The target was valyl-tRNA synthetase modifier, from Straboviridae: MKYLIALLFVPMISIGTPMEDAINAAKYFCKEDKECIDILAIELDSSYYEGTKDSKNKNKYAALKKKETSLEDLCEKAPDSGICETYKLALMERYIAGITR

The starting binder was a nanobody: QVQLQESGGGSVQAGGSLKLSCAASGRTSNIRAMGWFRQAPGQDREFVATILSTGYTKYADSVKGRFTISRDNAKNTGYLQMNSLKPEDTAVYYCAASNFPRYFRKDYVFYWGQGTQVTVSS

Structure prediction before any mutation:
């Protein structure tokens, strides 16, 4: 859904680079499962898009802290804490890429 | 922390229908997937259906066409409509939720409900 909204604004080439990063990050979790990659890449690119919207914020530090706080419980009950912490890092990394654009 | 509470289980004759509900409470904002697993006596817990926050759904082959998963994001509640029930569907049904947006495997499940018994008599 968020991709469809972003695509409506887009020169198609400008989404390719952030989406390539999201796809590459998704492959770590999904290996060669294309359906998994597509689903997870959308989630990761959504975090990037969220960051781009917050790049206009007067206080980027507050925005970063808010995003970090929203994810602080993400992995508390994860059955595999290592994979979950890596996923959390991927979400934060995509957000930071967006807000620093 | 997320707590999951199932409801809607019970007994029904073959060919009948039941609707299970799973209410999520607590810190639900990170839930990316909700779903259902089931466990028959003497067997391992098996995947039934999942719905992602994006609306994507997936079903086990054994229930495709008979079961429908849905969710109401405003109520933090997932539903499993079970139609054309067979005795083979008899099991304890467990609601499951994950902060990871992919699972058809129990080892990705963050939160489990307590289970609700579904019994289908021939």
């Amino acid at each position: 859904m968020k991709y469809l909204i972003a695509l409506l604004f887009v020169p198609m080439i400008s989404i390719g680079t952030p989406m390539e990063d999201a796809i590459n990050a998704a492959k770590y979790f999904c290996k060669e499962d294309k359906e998994c990659i597509d689903i997870l890449a959308i989630e990761l690119d959504s975090s990037y898009y969220e960051g781009t919207k917050d790049s206009k914020n007067k206080n980027k530090y507050a925005a970063l802290k808010k995003k970090e706080t929203s994810l602080e419980d993400l992995c508390e009950k994860a059955p595999d804490s290592g994979i979950c912490e890596t996923y959390k890092l991927a979400l934060m990394e995509r957000y930071i890429a967006g807000i620093t654009r | 922390q997320v707590q999951l509470q199932e409801s809607g289980g019970g007994s029904v004759q073959a060919g009948g229908s039941l609707k299970l509900s799973c209410a999520a409470s607590g810190r639900t904002s990170n839930i990316r997937a909700m779903g259902w697993f089931r466990q028959a006596p003497g067997q391992d817990r098996e995947f039934v259906a999942t719905i992602l926050s994006t609306g994507y759904t997936k079903y086990a082959d054994s229930v495709k066409g008979r079961f429908t998963i849905s969710r109401d994001n405003a109520k933090n509640t997932g539903y499993l409509q079970m139609n054309s029930l067979k005795p083979e569907d008899t099991a304890v049904y467990y609601c499951a939720a994950s902060n990871f947006p992919r699972y058809f495997r129990k080892d990705y499940v963050f939160y489990w409900g307590q289970g609700t018994q579904v019994t289908v008599s021939s």

The site was mostly helical. Target residues F29, C36, I39, L40, L74, C84 and Y87 offered largely nonpolar surface, alongside acidic D33, E35, E43 and D73 and a loop from K77 to D80. Numbering runs sequentially along each chain, without an antibody scheme.

All structures and effects here were computed, and none was confirmed by experiment. Each mutant was compared with the working design, the best so far.

## Mutant 1: N99 and F110

N99→I and F110→M changed the binder's CDR3. N99 had hydrogen-bonded to the backbone of target L74, while F110 lay against K77, A78, P79 and C84. The pair was predicted to impair binding, and no reliable pose emerged. Isoleucine's side chain cannot hydrogen-bond and methionine lacks a ring, so either could have been responsible.

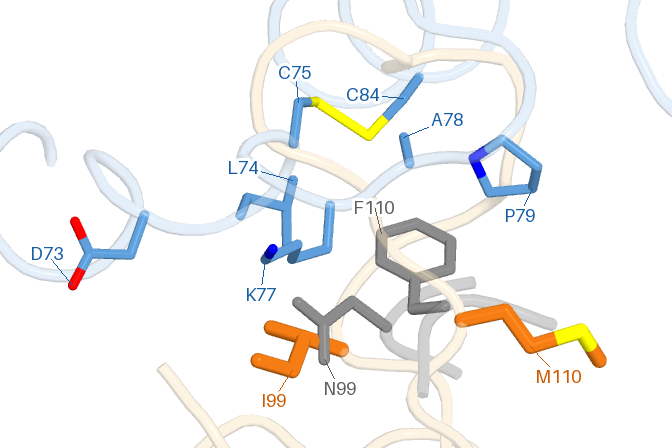
N99→I and F110→M overlaid on the earlier pose near target L74 and P79, with old side chains gray, new ones orange and target residues blue. Here and below, any dashes link polar atoms that lie close in one sampled model; the text follows the consensus of the predictions, so the two can differ.

## Mutant 2: R32 and V109

R32→Y replaced a CDR1 salt bridge partner of target E43, and V109→D altered a CDR3 residue that grazed P79. A weaker binder was expected, its placement uncertain. Losing a positive charge and adding a negative one may both have suited this acidic site poorly.

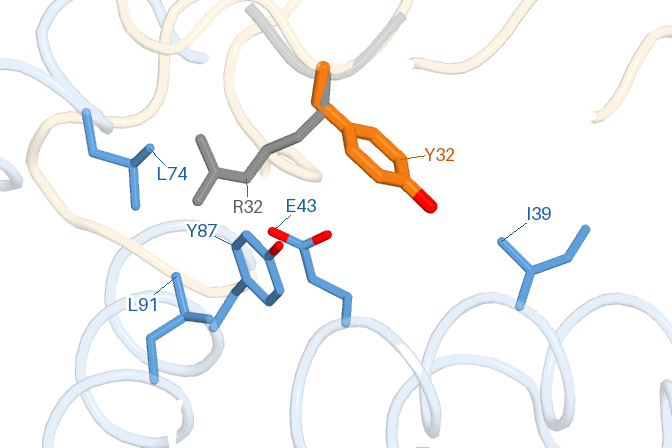
R32→Y overlaid on the earlier pose near target E43 and Y87.

## Mutant 3: Y56 and Y108

Y56→F and Y108→K came together. In CDR2, Y56 had touched target E35 and I39, hydrogen-bonding to E35; Y108 in CDR3 only brushed P79. Binding was predicted to be impaired, and the complex could not be modelled with confidence. The missing hydroxyl was a plausible cause, though Y108→K could have contributed.

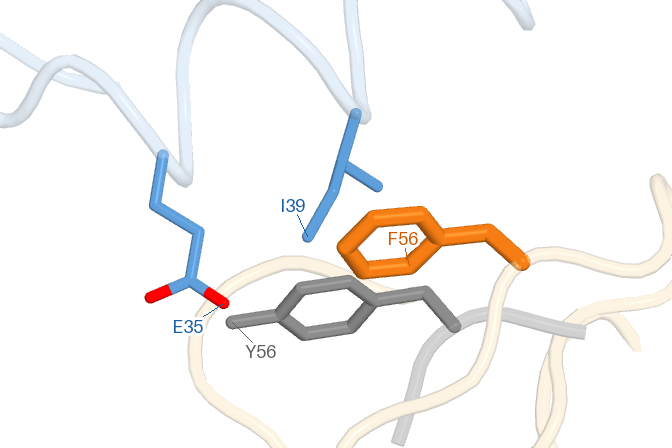
Y56→F beside target E35 and I39.

## Mutant 4: R102 and D107

R102→P and D107→G both fell in CDR3. R102 had paired with target D33 and rested on C36, while D107 skimmed P79. This mutant was expected to be a much weaker binder and had no dependable pose. Proline restricts a backbone and glycine loosens it, so the loop's shape may have suffered.

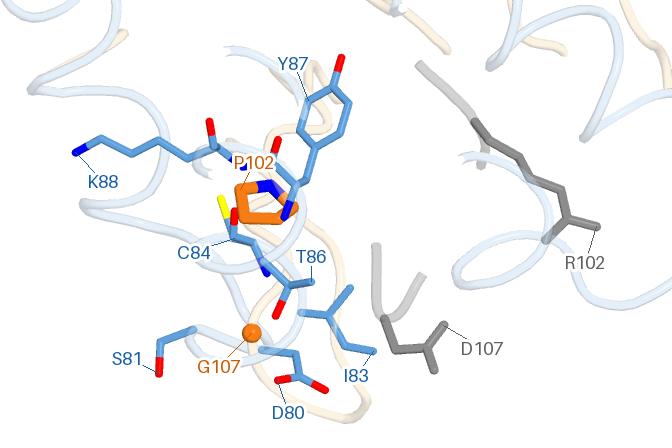
R102→P and D107→G overlaid on the earlier pose near target I83, C84 and Y87.

## Mutant 5: P101

P101→Q replaced a CDR3 proline nestled against target L40 and Y87. Predicted binding was about unchanged. The binder sat differently, with Q101 touching E43 and hydrogen-bonding to it through the backbone, perhaps offsetting the lost packing.

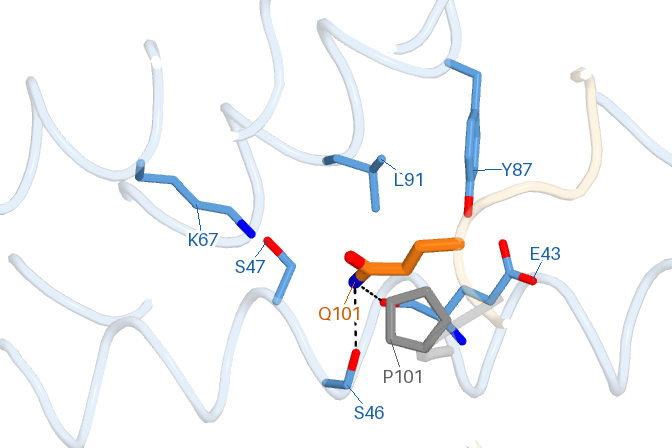
P101→Q near target E43 and Y87, with the old binder overlaid on the new pose.

## Mutant 6: N30

N30→V altered a CDR1 residue that touched target L74 and hydrogen-bonded to the S70 backbone. The replacement was predicted to impair binding and left the pose in doubt. Valine lacks the amide, suggesting that this hydrogen bond mattered.

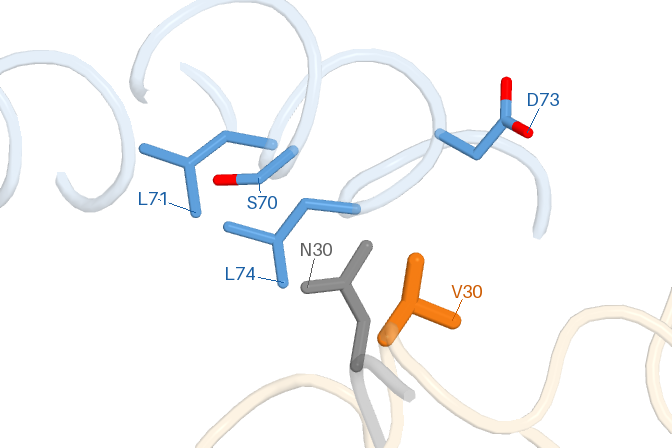
N30→V beside target S70 and L74.

## Mutant 7: D107

D107→E lengthened an acidic binder side chain at the fringe of target P79. No real change in binding was expected. E107 stayed peripheral with the same charge, which probably explained the tolerance, while binder R32 gained contact with L74 and K58 with E35.

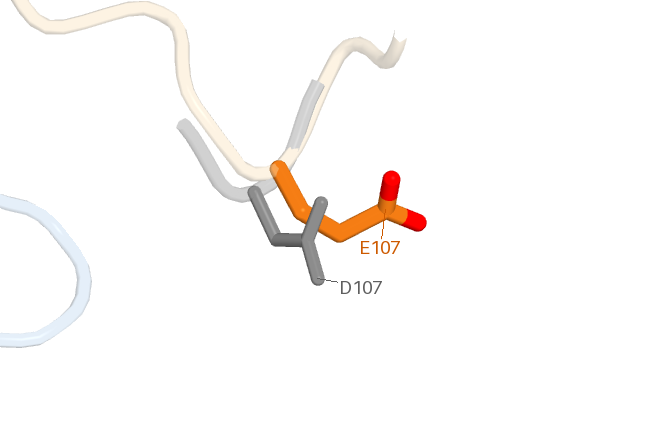
D107→E, with no target residue close enough to draw.

## Mutant 8: R27

R27→G removed a CDR1 side chain that lay against target D73 and formed a salt bridge with it. The mutant was expected to be a weaker binder. Its position was unresolved, plausibly because the charge pair was gone.

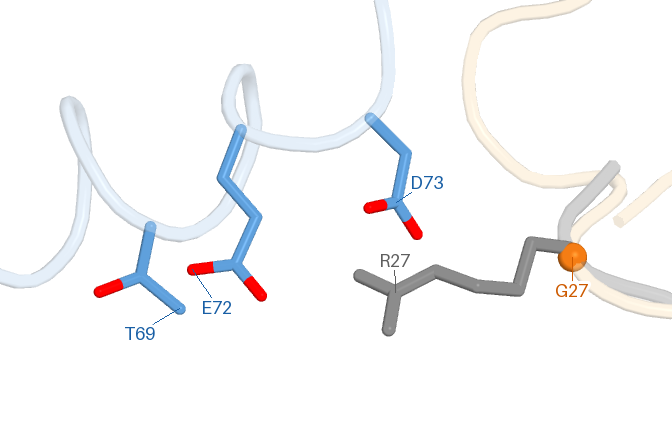
R27→G overlaid on the earlier pose near target E72 and D73.

## Mutant 9: R27

R27→K offered the same partner, target D73, a different basic group. Predicted binding held roughly steady. K27 kept the salt bridge without arginine's packing; beside the glycine result, this suggested that charge was the main requirement.

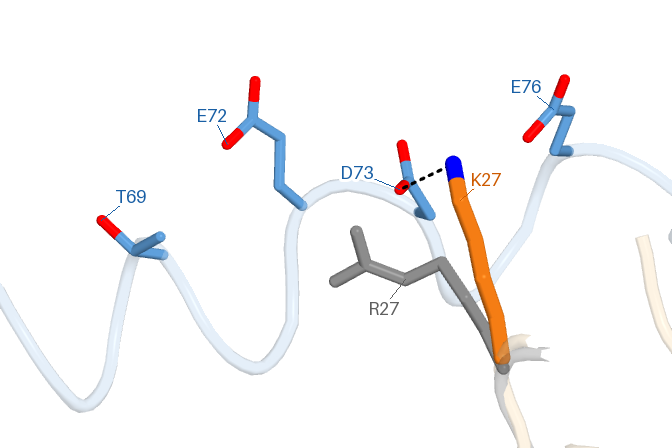
R27→K near target D73 and E76.

## Mutant 10: P101 and F110

P101→A and F110→H changed the binder residues covering target L40 and Y87, and K77 through P79 plus C84, respectively. Together they were predicted to impair binding, with no trustworthy pose. Both reduced nonpolar surface, but their effects could not be separated.

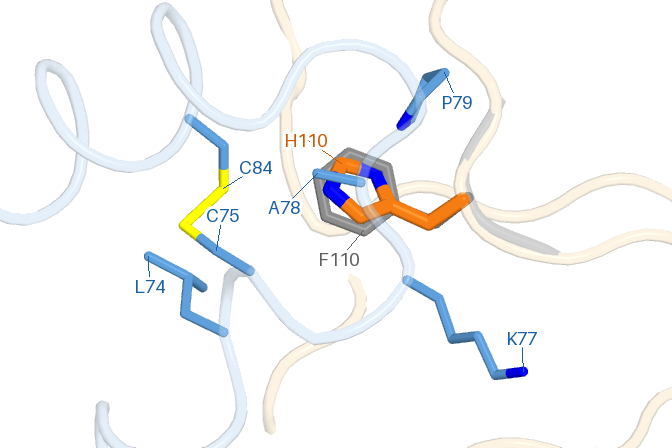
F110→H overlaid on the earlier pose near target K77, P79 and C84.

## Mutant 11: Y111

Y111→V replaced a CDR3 ring resting on target K77. A far weaker binder was expected, and its placement was unreliable. Short, branched valine probably could not cover the lysine's long side chain.

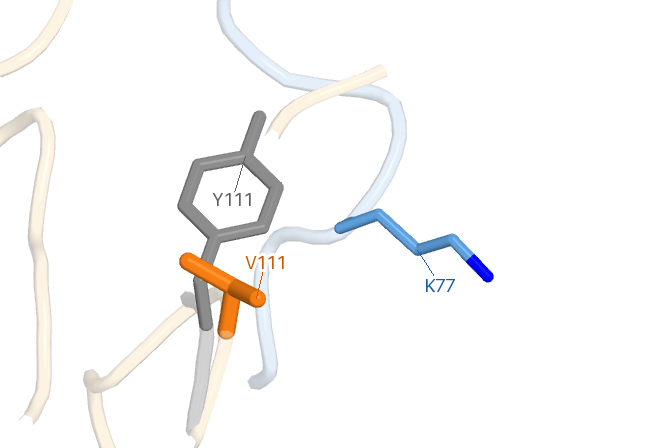
Y111→V overlaid on the earlier pose beside target K77.

## Mutant 12: S53

S53→R changed a CDR2 serine with no lasting target contact. It was predicted to improve binding greatly, and the mutant became the working design. R53 formed a salt bridge with target E43, its length and charge apparently reaching an acid that serine could not.

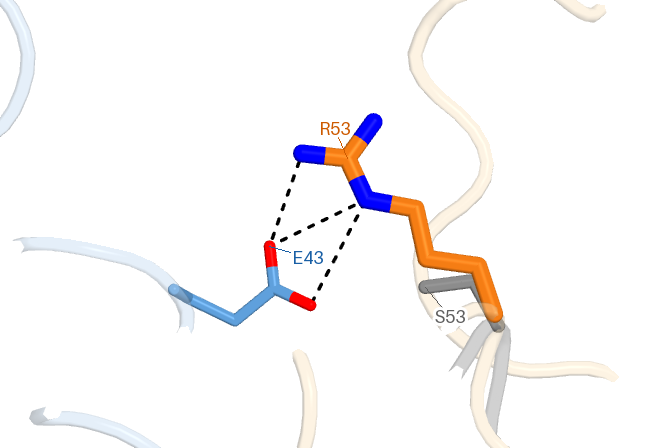
S53→R beside target E43.

## Mutant 13: R102 and Y108

R102→W and Y108→S were made with R53 in place. Binder R102 had engaged target D33 and C36, and Y108 had just reached P79. A stronger binder was expected, so both replacements were carried forward.

W102 touched C36 without the D33 salt bridge, and S108 remained marginal. Binder R32 lost a hydrogen bond to Y87, and F100 lost contact with F29. Tryptophan may have suited the nonpolar surroundings, but neither replacement was tested alone.

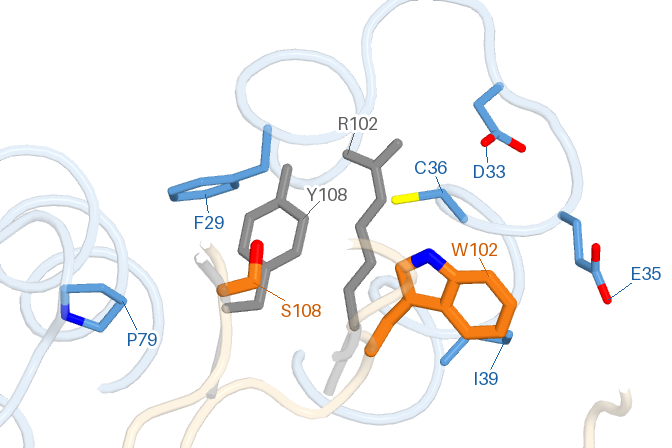
R102→W and Y108→S near target F29, D33, C36 and P79.

## Mutant 14: F110

F110→Y added a hydroxyl to the binder ring lying on target K77, A78, P79 and C84. This was predicted to impair binding severely.

Y110 hydrogen-bonded to the L74 and A78 backbones and, through its own backbone, to K77. It touched E76 through A78 but left P79 and C84. CDR1 gained contacts with target E72, D73 and L74, whereas binder N99 lost its L74 hydrogen bond, F100 left Y87 and P101 left E43. The hydroxyl seemingly pulled CDR3 out of its seat.

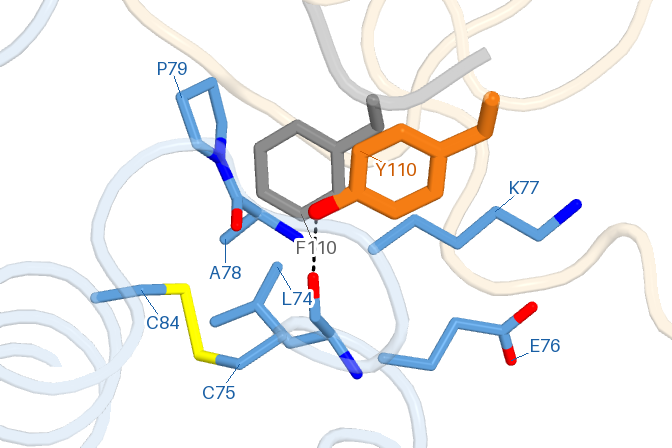
F110→Y among target L74, K77, A78, P79 and C84.

## Mutant 15: Y111

Y111→H put a smaller ring at the binder position resting on target K77. Binding was predicted to stay much the same. H111 kept that contact, and binder R32 regained its Y87 hydrogen bond. Given the valine result, a flat ring seemed to be what counted.

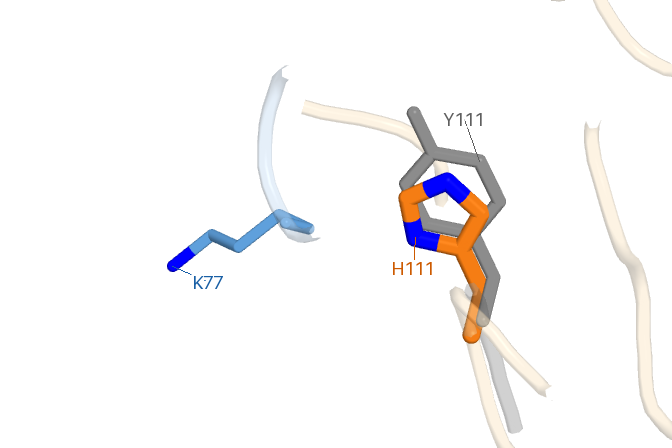
Y111→H beside target K77.

## Mutant 16: F104

F104→W enlarged a CDR3 residue that had no persistent target contact. The replacement was predicted to improve binding and was kept. W104 made no steady contact either, so its own contacts did not explain the gain, although binder R32 recovered its hydrogen bond to target Y87.

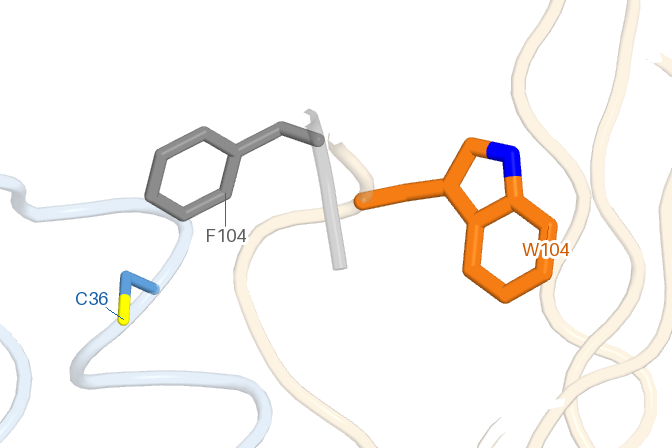
F104→W near target C36.

## What the predictions favored

The best design carried S53→R, R102→W, Y108→S and F104→W, and was expected to be a far stronger binder than the start: QVQLQESGGGSVQAGGSLKLSCAASGRTSNIRAMGWFRQAPGQDREFVATILRTGYTKYADSVKGRFTISRDNAKNTGYLQMNSLKPEDTAVYYCAASNFPWYWRKDSVFYWGQGTQVTVSS

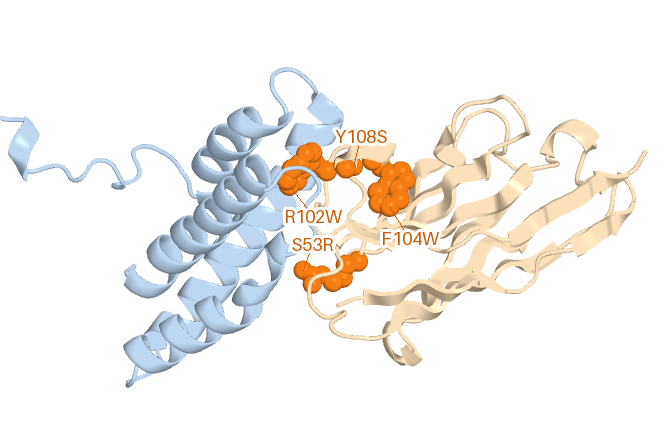
The final complex, with the target pale blue, the binder pale orange and changed side chains as orange spheres.

In this confidently modelled complex, binder F100, P101, W102 and F110 covered the target's largely nonpolar surface, with W102 now reaching F29, C36, L40 and Y87. Binder L52 and Y56 rested on I39.

Around that core, the predictions favored positive side chains facing target acids: arginine at binder position 53 for E43, and arginine or lysine at 27 for D73. R32 and K58 also paired with E43 and E35. They favored asparagine at 30, phenylalanine at 110, a ring at 111 and tryptophan at 104. The hydrogen bonds of Y56 and N99 looked worth keeping, though both were replaced only in double mutants.

The replacements to avoid were glycine at 27, valine at 30 or 111, the combination of proline at 102 with glycine at 107, and tyrosine at 110, where extra hydrogen bonds came at the expense of nonpolar packing.